A proline, flanked by an asparagine and a tyrosine, sits in a strand of the target, the Rho termination factor-like N-terminal domain-containing protein of Heyndrickxia oleronia. A 91-residue minibinder is modelled against this surface. Every structure and binding effect here is computed, not measured.

Target sequence: MTQFKVTFNRNVKFGKNPYRKGDTVIIHEEQLNVLKDSKVITSNIEELLETPTEQKEIEEMTVPELKEYASEHNVDLTGITKKEDIQEAIQSYLEEINDENH

Starting binder: SNNAVNGPWTVEEVEAYYDNLVEIYDFLKKHDKKLARKAKRLVKKLGKLIKLLKKAPNDPKIQEEIMDVLMGRMDLADEVSAIKKRLKKAQ

A model of the two together, with the target as the first chain:
């Protein structure tokens, strides 16, 4: 149930999506073997931790960094000023897109 | 979810990317005329490729041309993201 971050070594269609050489994706262990056997990813494979606090990027971000992240992902922060509330808004967005992509 | 590597593009998949490419074009018309012209050329090409794909779904030349357009779409999507980021900083 482990996730991995992998980098494509060429342009490829994986599933329904195109990816360019150098693009990264997060995949499950079962998908990793398929991609390795197809020889379309580099040897730089990063195992991701699945702890509740593993998403260190959000937890470790400053308020300005969180605001920039929300802006890049079109997460509305109107009326939200506290760090914890900004983090919660972003986490809700991430849960929504994960459900839609699965 | 589909785990295929380099499976053929289907009409349904390409039509979704066509709609997204039109959205990219509409945004670029307002922000960058040079990139908008590039996007319009890709929209026109992909529209023709969809018609060809419906007639010959496994033709390797059609499949290759679709991939090339979708690579171009990804490059334009990156440019759109960069413009949006710049506009947000200006606010």
């Amino acid at each position: 149930m482990t996730q991995f971050k992998v980098t494509f070594n060429r342009n490829v269609k994986f599933g329904k999506n195109p990816y360019r050489k150098g693009d990264t994706v997060i995949i499950h262990e079962e998908q990793l073997n398929v991609l390795k056997d197809s020889k379309v990813i580099t040897s730089n494979i990063e195992e991701l931790l699945e702890t509740p606090t593993e998403q260190k990027e959000i937890e470790e971000m400053t308020v300005p960094e969180l605001k920039e992240y929300a802006s890049e992902h079109n997460v509305d922060l109107t009326g939200i000023t506290k760090k914890e509330d900004i983090q919660e808004a972003i986490q809700s967005y991430l849960e929504e897109i994960n459900d839609e992509n699965h | 979810s589909n785990n295929a590597v380099n499976g053929p593009w289907t009409v349904e998949e390409v039509e979704a990317y066509y709609d997204n490419l039109v959205e990219i074009y509409d945004f670029l018309k307002k922000h960058d005329k040079k990139l908008a012209r590039k996007a319009k050329r890709l929209v026109k090409k992909l529209g023709k490729l969809i018609k060809l794909l419906k007639k010959a779904p496994n033709d390797p030349k059609i499949q290759e041309e679709i991939m090339d357009v979708l690579m171009g779409r990804m490059d334009l999507a990156d440019e759109v993201s960069a413009i949006k980021k710049r506009l947000k900083k200006a606010q």

Initially, the binder's N-terminal loop makes backbone hydrogen bonds with target K13 and G15, helix 1 touches target K13 and P18, and helix 3 covers target P18, Y19 and R20. Substitutions are always in the binder. Each variant is built on and compared with the reference, the best design so far.

## Variant 1

Q: What follows from P8F in the loop and K88A in helix 3?

A: The modelled interaction is essentially unchanged, and the reference stays. Binder position 8 keeps its backbone hydrogen bond to target K13, which needs no particular side chain. Position 88 has no lasting contact either way.

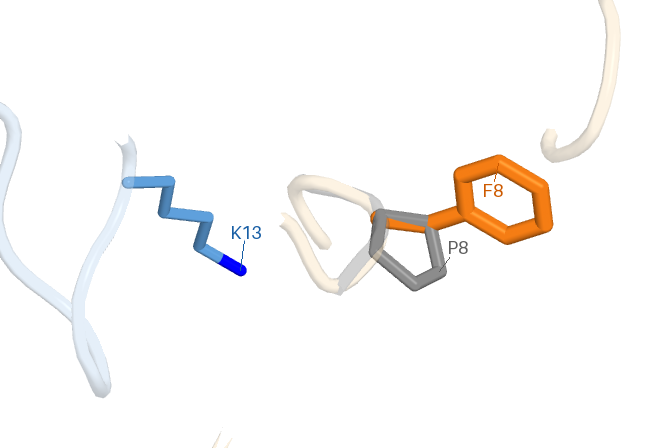
P8F beside target K13, with the old binder overlaid on the new pose (old side chain gray, new orange, target residues blue). In every panel, a dashed line is a polar contact in that particular model; the text goes by what most predictions agree on, which may be fewer bonds.

## Variant 2

Q: How do two aromatic loop substitutions, A4Y and V5W, fare?

A: They are predicted to destabilize the complex greatly and are dropped. Binder W5 adds target V34 and L35 to valine's partners, target F14, S38 and V40. However, the pose shifts, binder position 4 loses its backbone bond with target G15, and binder N6 loses its bonds to target K13. New bonds form, but the bulk probably forces a poorer loop alignment.

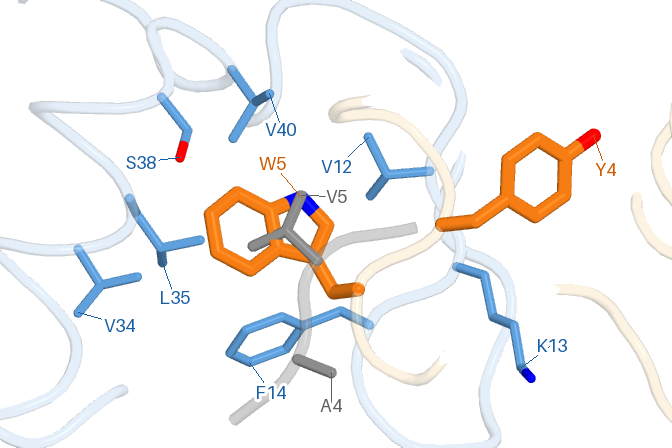
A4Y and V5W with target K13, F14, V34, L35, S38 and V40.

## Variant 3

Q: What about A16K in helix 1 with R73D in helix 3?

A: The modelled interaction gets stronger, making this the new reference. Neither old residue had a steady contact. Binder K16 now forms a salt bridge with target D76 and lies against target T78, while binder D73 grazes target T81. As the pose shifts, binder E13 and Y17 also reach this target loop, plausibly providing a second foothold.

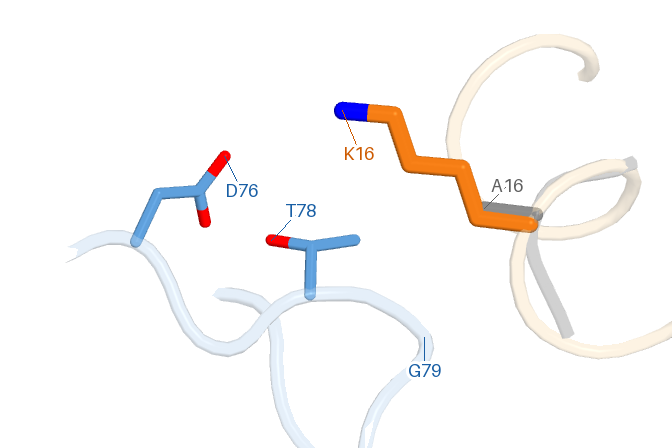
A16K near target D76, T78 and G79, with the old binder overlaid on the new pose.

## Variant 4

Q: What happens with K16R and E23F, both in helix 1?

A: The variant underperforms in silico and is set aside. Binder R16 leaves target D76 and T78 to hydrogen-bond with target K16 and N17, and the pose moves. Binder F23 cannot keep glutamate's salt bridge with target K82. Either loss could loosen helix 1.

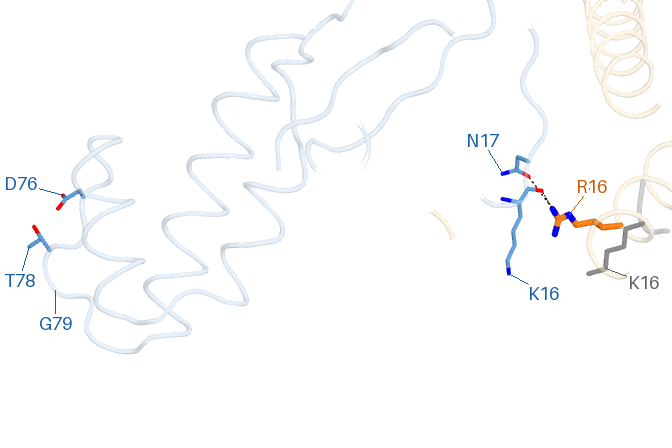
K16R with target K16, N17, D76 and T78.

## Variant 5

Q: How does the binder respond to I24G in helix 1 and D73E in helix 3?

A: The modelled interaction gets weaker, so neither is kept. Both positions lose faint contacts around target T81, and binder K16 lets go of target D76 and T78. Glycine's flexibility may unsettle the helix.

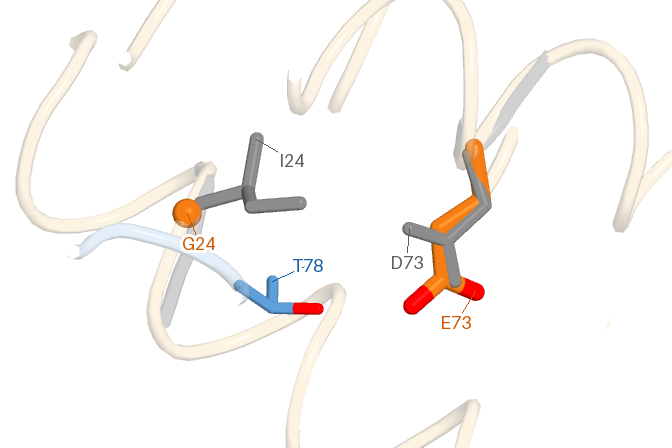
I24G and D73E with target T78, the old binder overlaid on the new pose.

## Variant 6

Q: What comes of W9E in the loop and E23H in helix 1?

A: The variant underperforms severely in silico and is discarded, with no reliable pose emerging. Binder W9 had rested against target K13, K16, N17 and P18, a broad surface that glutamate would cover poorly. Binder E23's salt bridge with target K82 is also at stake, so the blame cannot be assigned.

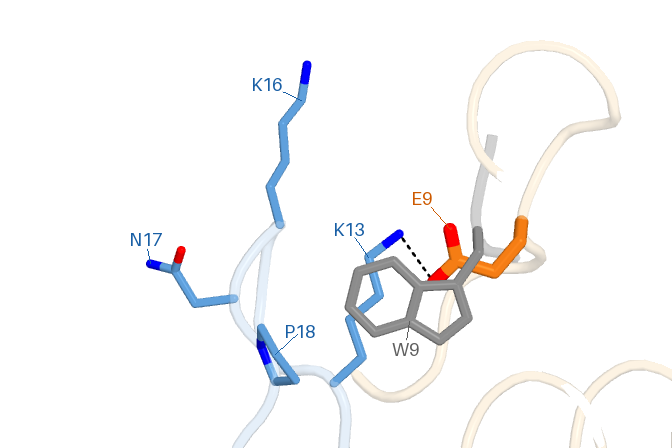
W9E with target K13, K16, N17 and P18.

## Variant 7

Q: What is the effect of G7E in the loop and V43I in helix 2?

A: The pair is predicted to stabilize the complex and becomes the reference. Binder G7 only brushed target K13, whereas E7 makes a backbone hydrogen bond to it. Position 43 stays off the interface, and binder V5 and W9 shed some packing. Replacing glycine may steady the loop, though the contacts explain little.

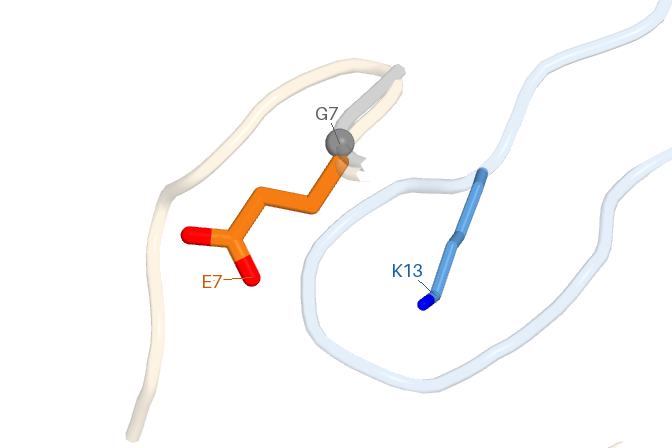
G7E beside target K13.

## Variant 8

Q: How do M71L and D75E in helix 3 play out?

A: The modelled interaction gets much weaker, and the reference stands. Binder M71 touched target N11, Y19 and R20, but leucine keeps only the first. Binder E75 trades aspartate's salt bridge with target R20 for a glancing contact, and binder M74 loses its backbone bond to that arginine. Side-chain shape and length appear to matter here.

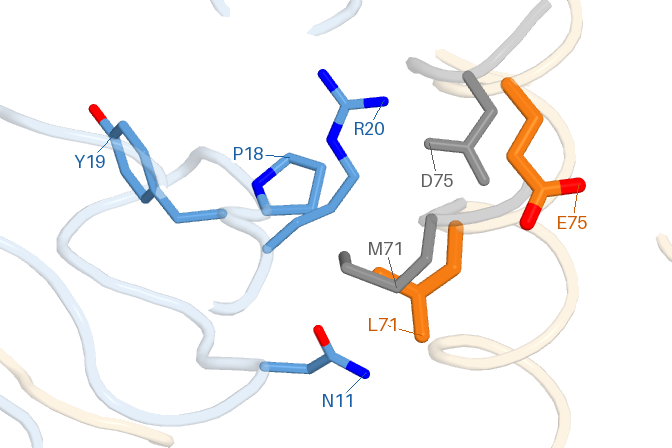
M71L and D75E with target N11, P18, Y19 and R20.

## Variant 9

Q: What if M71L is paired with E13V in helix 1?

A: This pair is predicted to destabilize the complex sharply and is not retained. Binder L71 now keeps methionine's partners and adds target P18. Binder V13 touches target K16, giving up glutamate's salt bridge with target K13 and its contact with target T78, and the pose shifts. The lost charge is a likely cause, though leucine is not cleared.

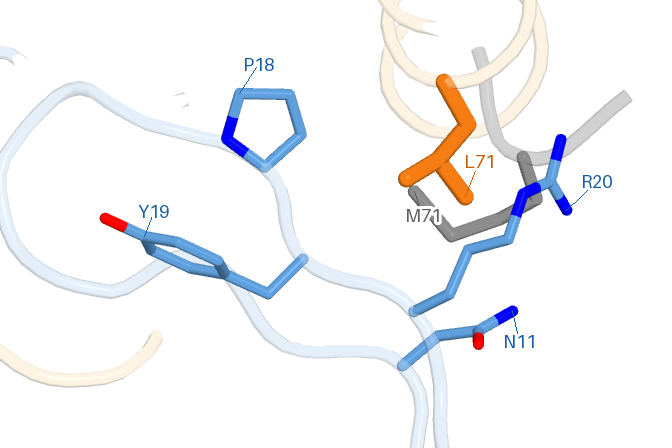
M71L with target N11, P18, Y19 and R20.

## Variant 10

Q: Where do E13L in helix 1 and V80D in helix 3 lead?

A: The variant underperforms by a wide margin in silico and is dropped. Like valine, binder L13 touches target K16 and cannot form the salt bridge with target K13. Binder D80 still lies against target K82 but brings negative charge near target E84, so repulsion may add to the loss.

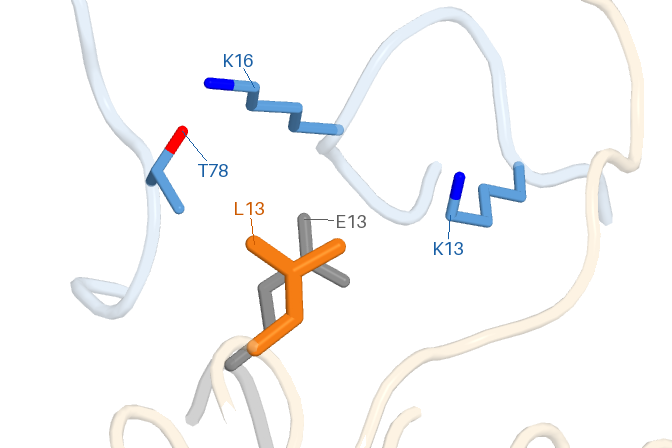
E13L with target K13, K16 and T78.

## Variant 11

Q: What do D75W and S81D in helix 3 do?

A: They weaken the modelled interaction and are not carried forward. Binder W75 loses the salt bridge with target R20 and finds no other partner. Binder D81 swaps serine's hydrogen bond with target E84 for one to the backbone of target K83, which apparently does not compensate.

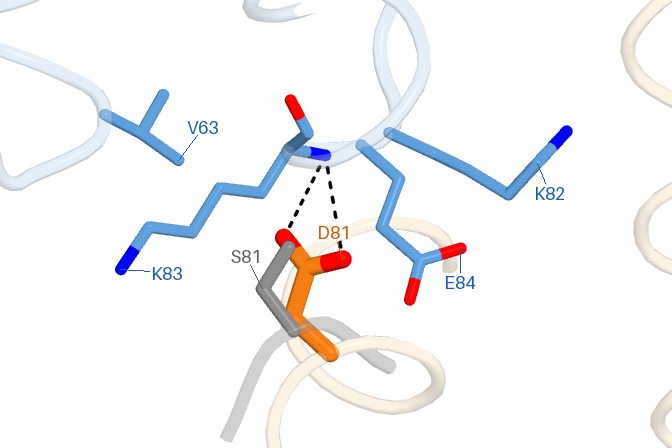
S81D with target K82, K83 and E84.

## Variant 12

Q: How about E7A in the loop with K84R in helix 3?

A: The variant performs about equally in silico, leaving the reference in place. Binder A7 keeps the backbone bond to target K13, suggesting that glutamate's charge is dispensable. Binder R84 preserves lysine's salt bridge with target E84 and also touches target K82.

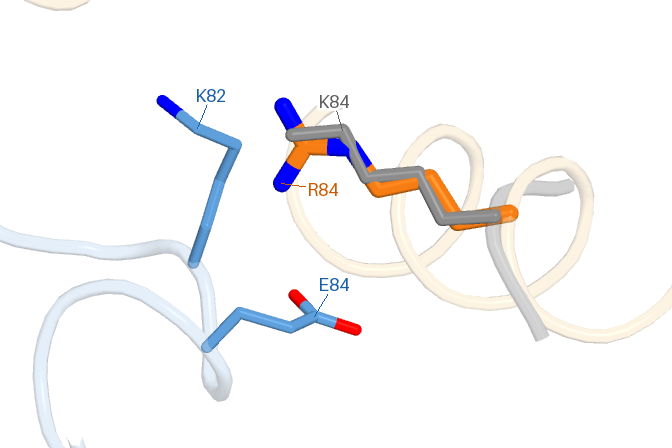
K84R with target K82 and E84.

## Variant 13

Q: What results from N2K and A4R in the loop?

A: Predicted stability is about the same, so the reference holds. Binder position 2 exchanges packing on target G15 for a salt bridge with target E72. Binder R4 retains the backbone bond with target G15, so a long side chain can fit here.

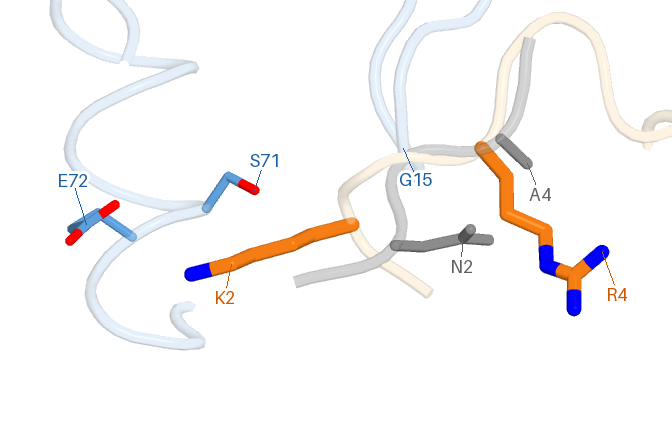
N2K and A4R with target G15, S71 and E72.

## Variant 14

Q: How do Y17F in helix 1 and D78A in helix 3 compare with the reference?

A: They are predicted to destabilize the complex and are left behind. Binder F17 still packs against target P18, G79 and T81, but loses target T78 and, lacking a hydroxyl, the hydrogen bond to target G79's backbone. Binder A78 forfeits a salt bridge with target R20. Either polar contact could account for the decline.

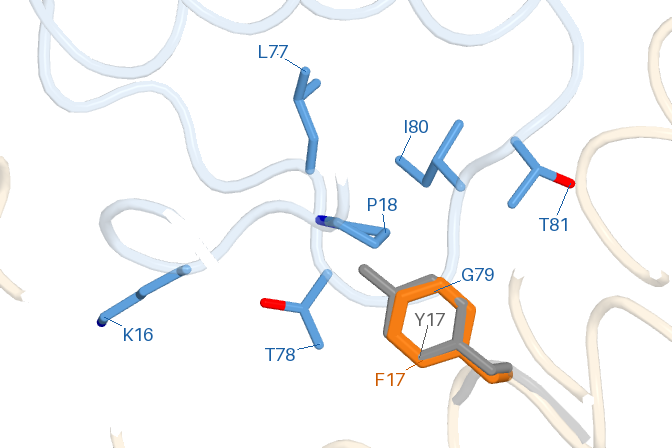
Y17F with target P18, T78, G79 and T81.

## Variant 15

Q: What follows from K16A in helix 1 and K84L in helix 3?

A: The modelled interaction gets far weaker, and both are rejected. Binder A16 no longer reaches target T78, and binder L84 cannot pair with target E84. The pose shifts, with binder E13 and Y17 also losing target T78, consistent with lysine 16 helping to seat helix 1.

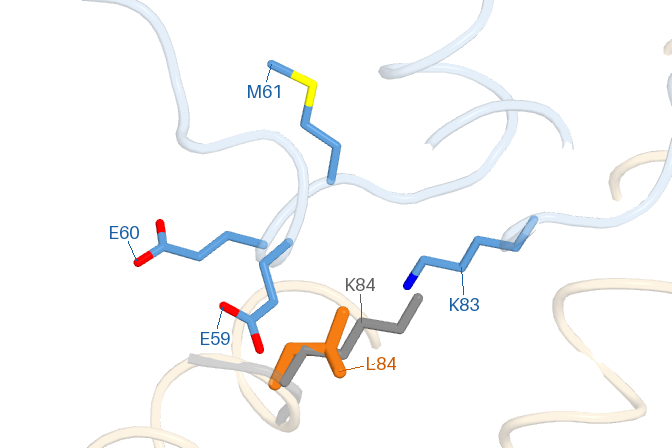
K84L with target E59, E60, M61 and K83, the old binder overlaid on the new pose.

## Variant 16

Q: What happens with E7D in the loop and N20H in helix 1?

A: The variant underperforms heavily in silico and is not adopted. Binder D7 keeps its backbone bond and gains a salt bridge with target K13. Binder H20, however, loses asparagine's packing on target G79 and hydrogen bond to target T81, while binder K16 and Y17 slip off target T78. These losses probably outweigh the new charge pair.

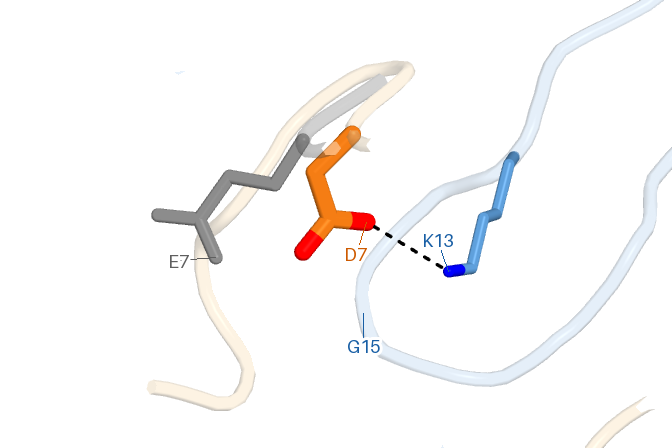
E7D with target K13 and G15.

## What the target wants

The best design is variant 7, carrying G7E, A16K, V43I and R73D. It greatly outperforms the start in silico, with a confidently predicted interface.

Final binder: SNNAVNEPWTVEEVEKYYDNLVEIYDFLKKHDKKLARKAKRLIKKLGKLIKLLKKAPNDPKIQEEIMDVLMGDMDLADEVSAIKKRLKKAQ

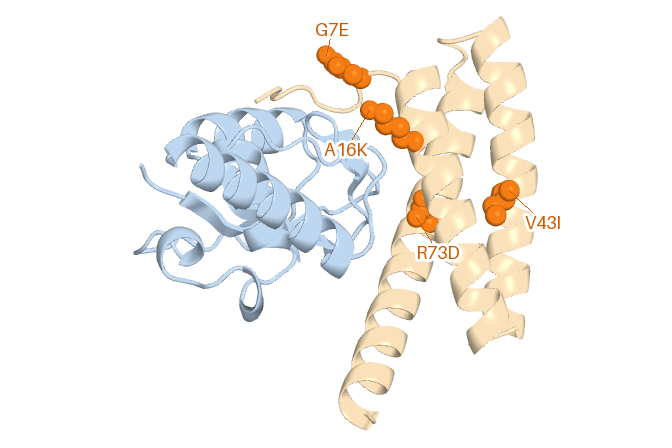
The final complex, target pale blue and binder pale orange, with side chains changed from the start as orange spheres.

Since substitutions came in pairs, individual preferences are inferences. Along target K13 to G15, the predictions favor preserved backbone hydrogen bonds, a compact hydrophobic binder V5, an aromatic binder W9 and an acidic binder E13. Binder positions 2, 4, 7 and 8 tolerate some variation.

Around target P18 to R20, they favor flexible binder M71 and M74, with the short acids D75 and D78 facing the arginine. At target T78 to E84, they favor binder K16, the hydrogen-bonding Y17 and N20, an acidic E23, and lysine or arginine at 84.

The predictions argue against paired aromatics at binder positions 4 and 5, hydrophobic replacements for salt-bridging residues, and even conservative swaps that pull the binder away from target R20 or T78.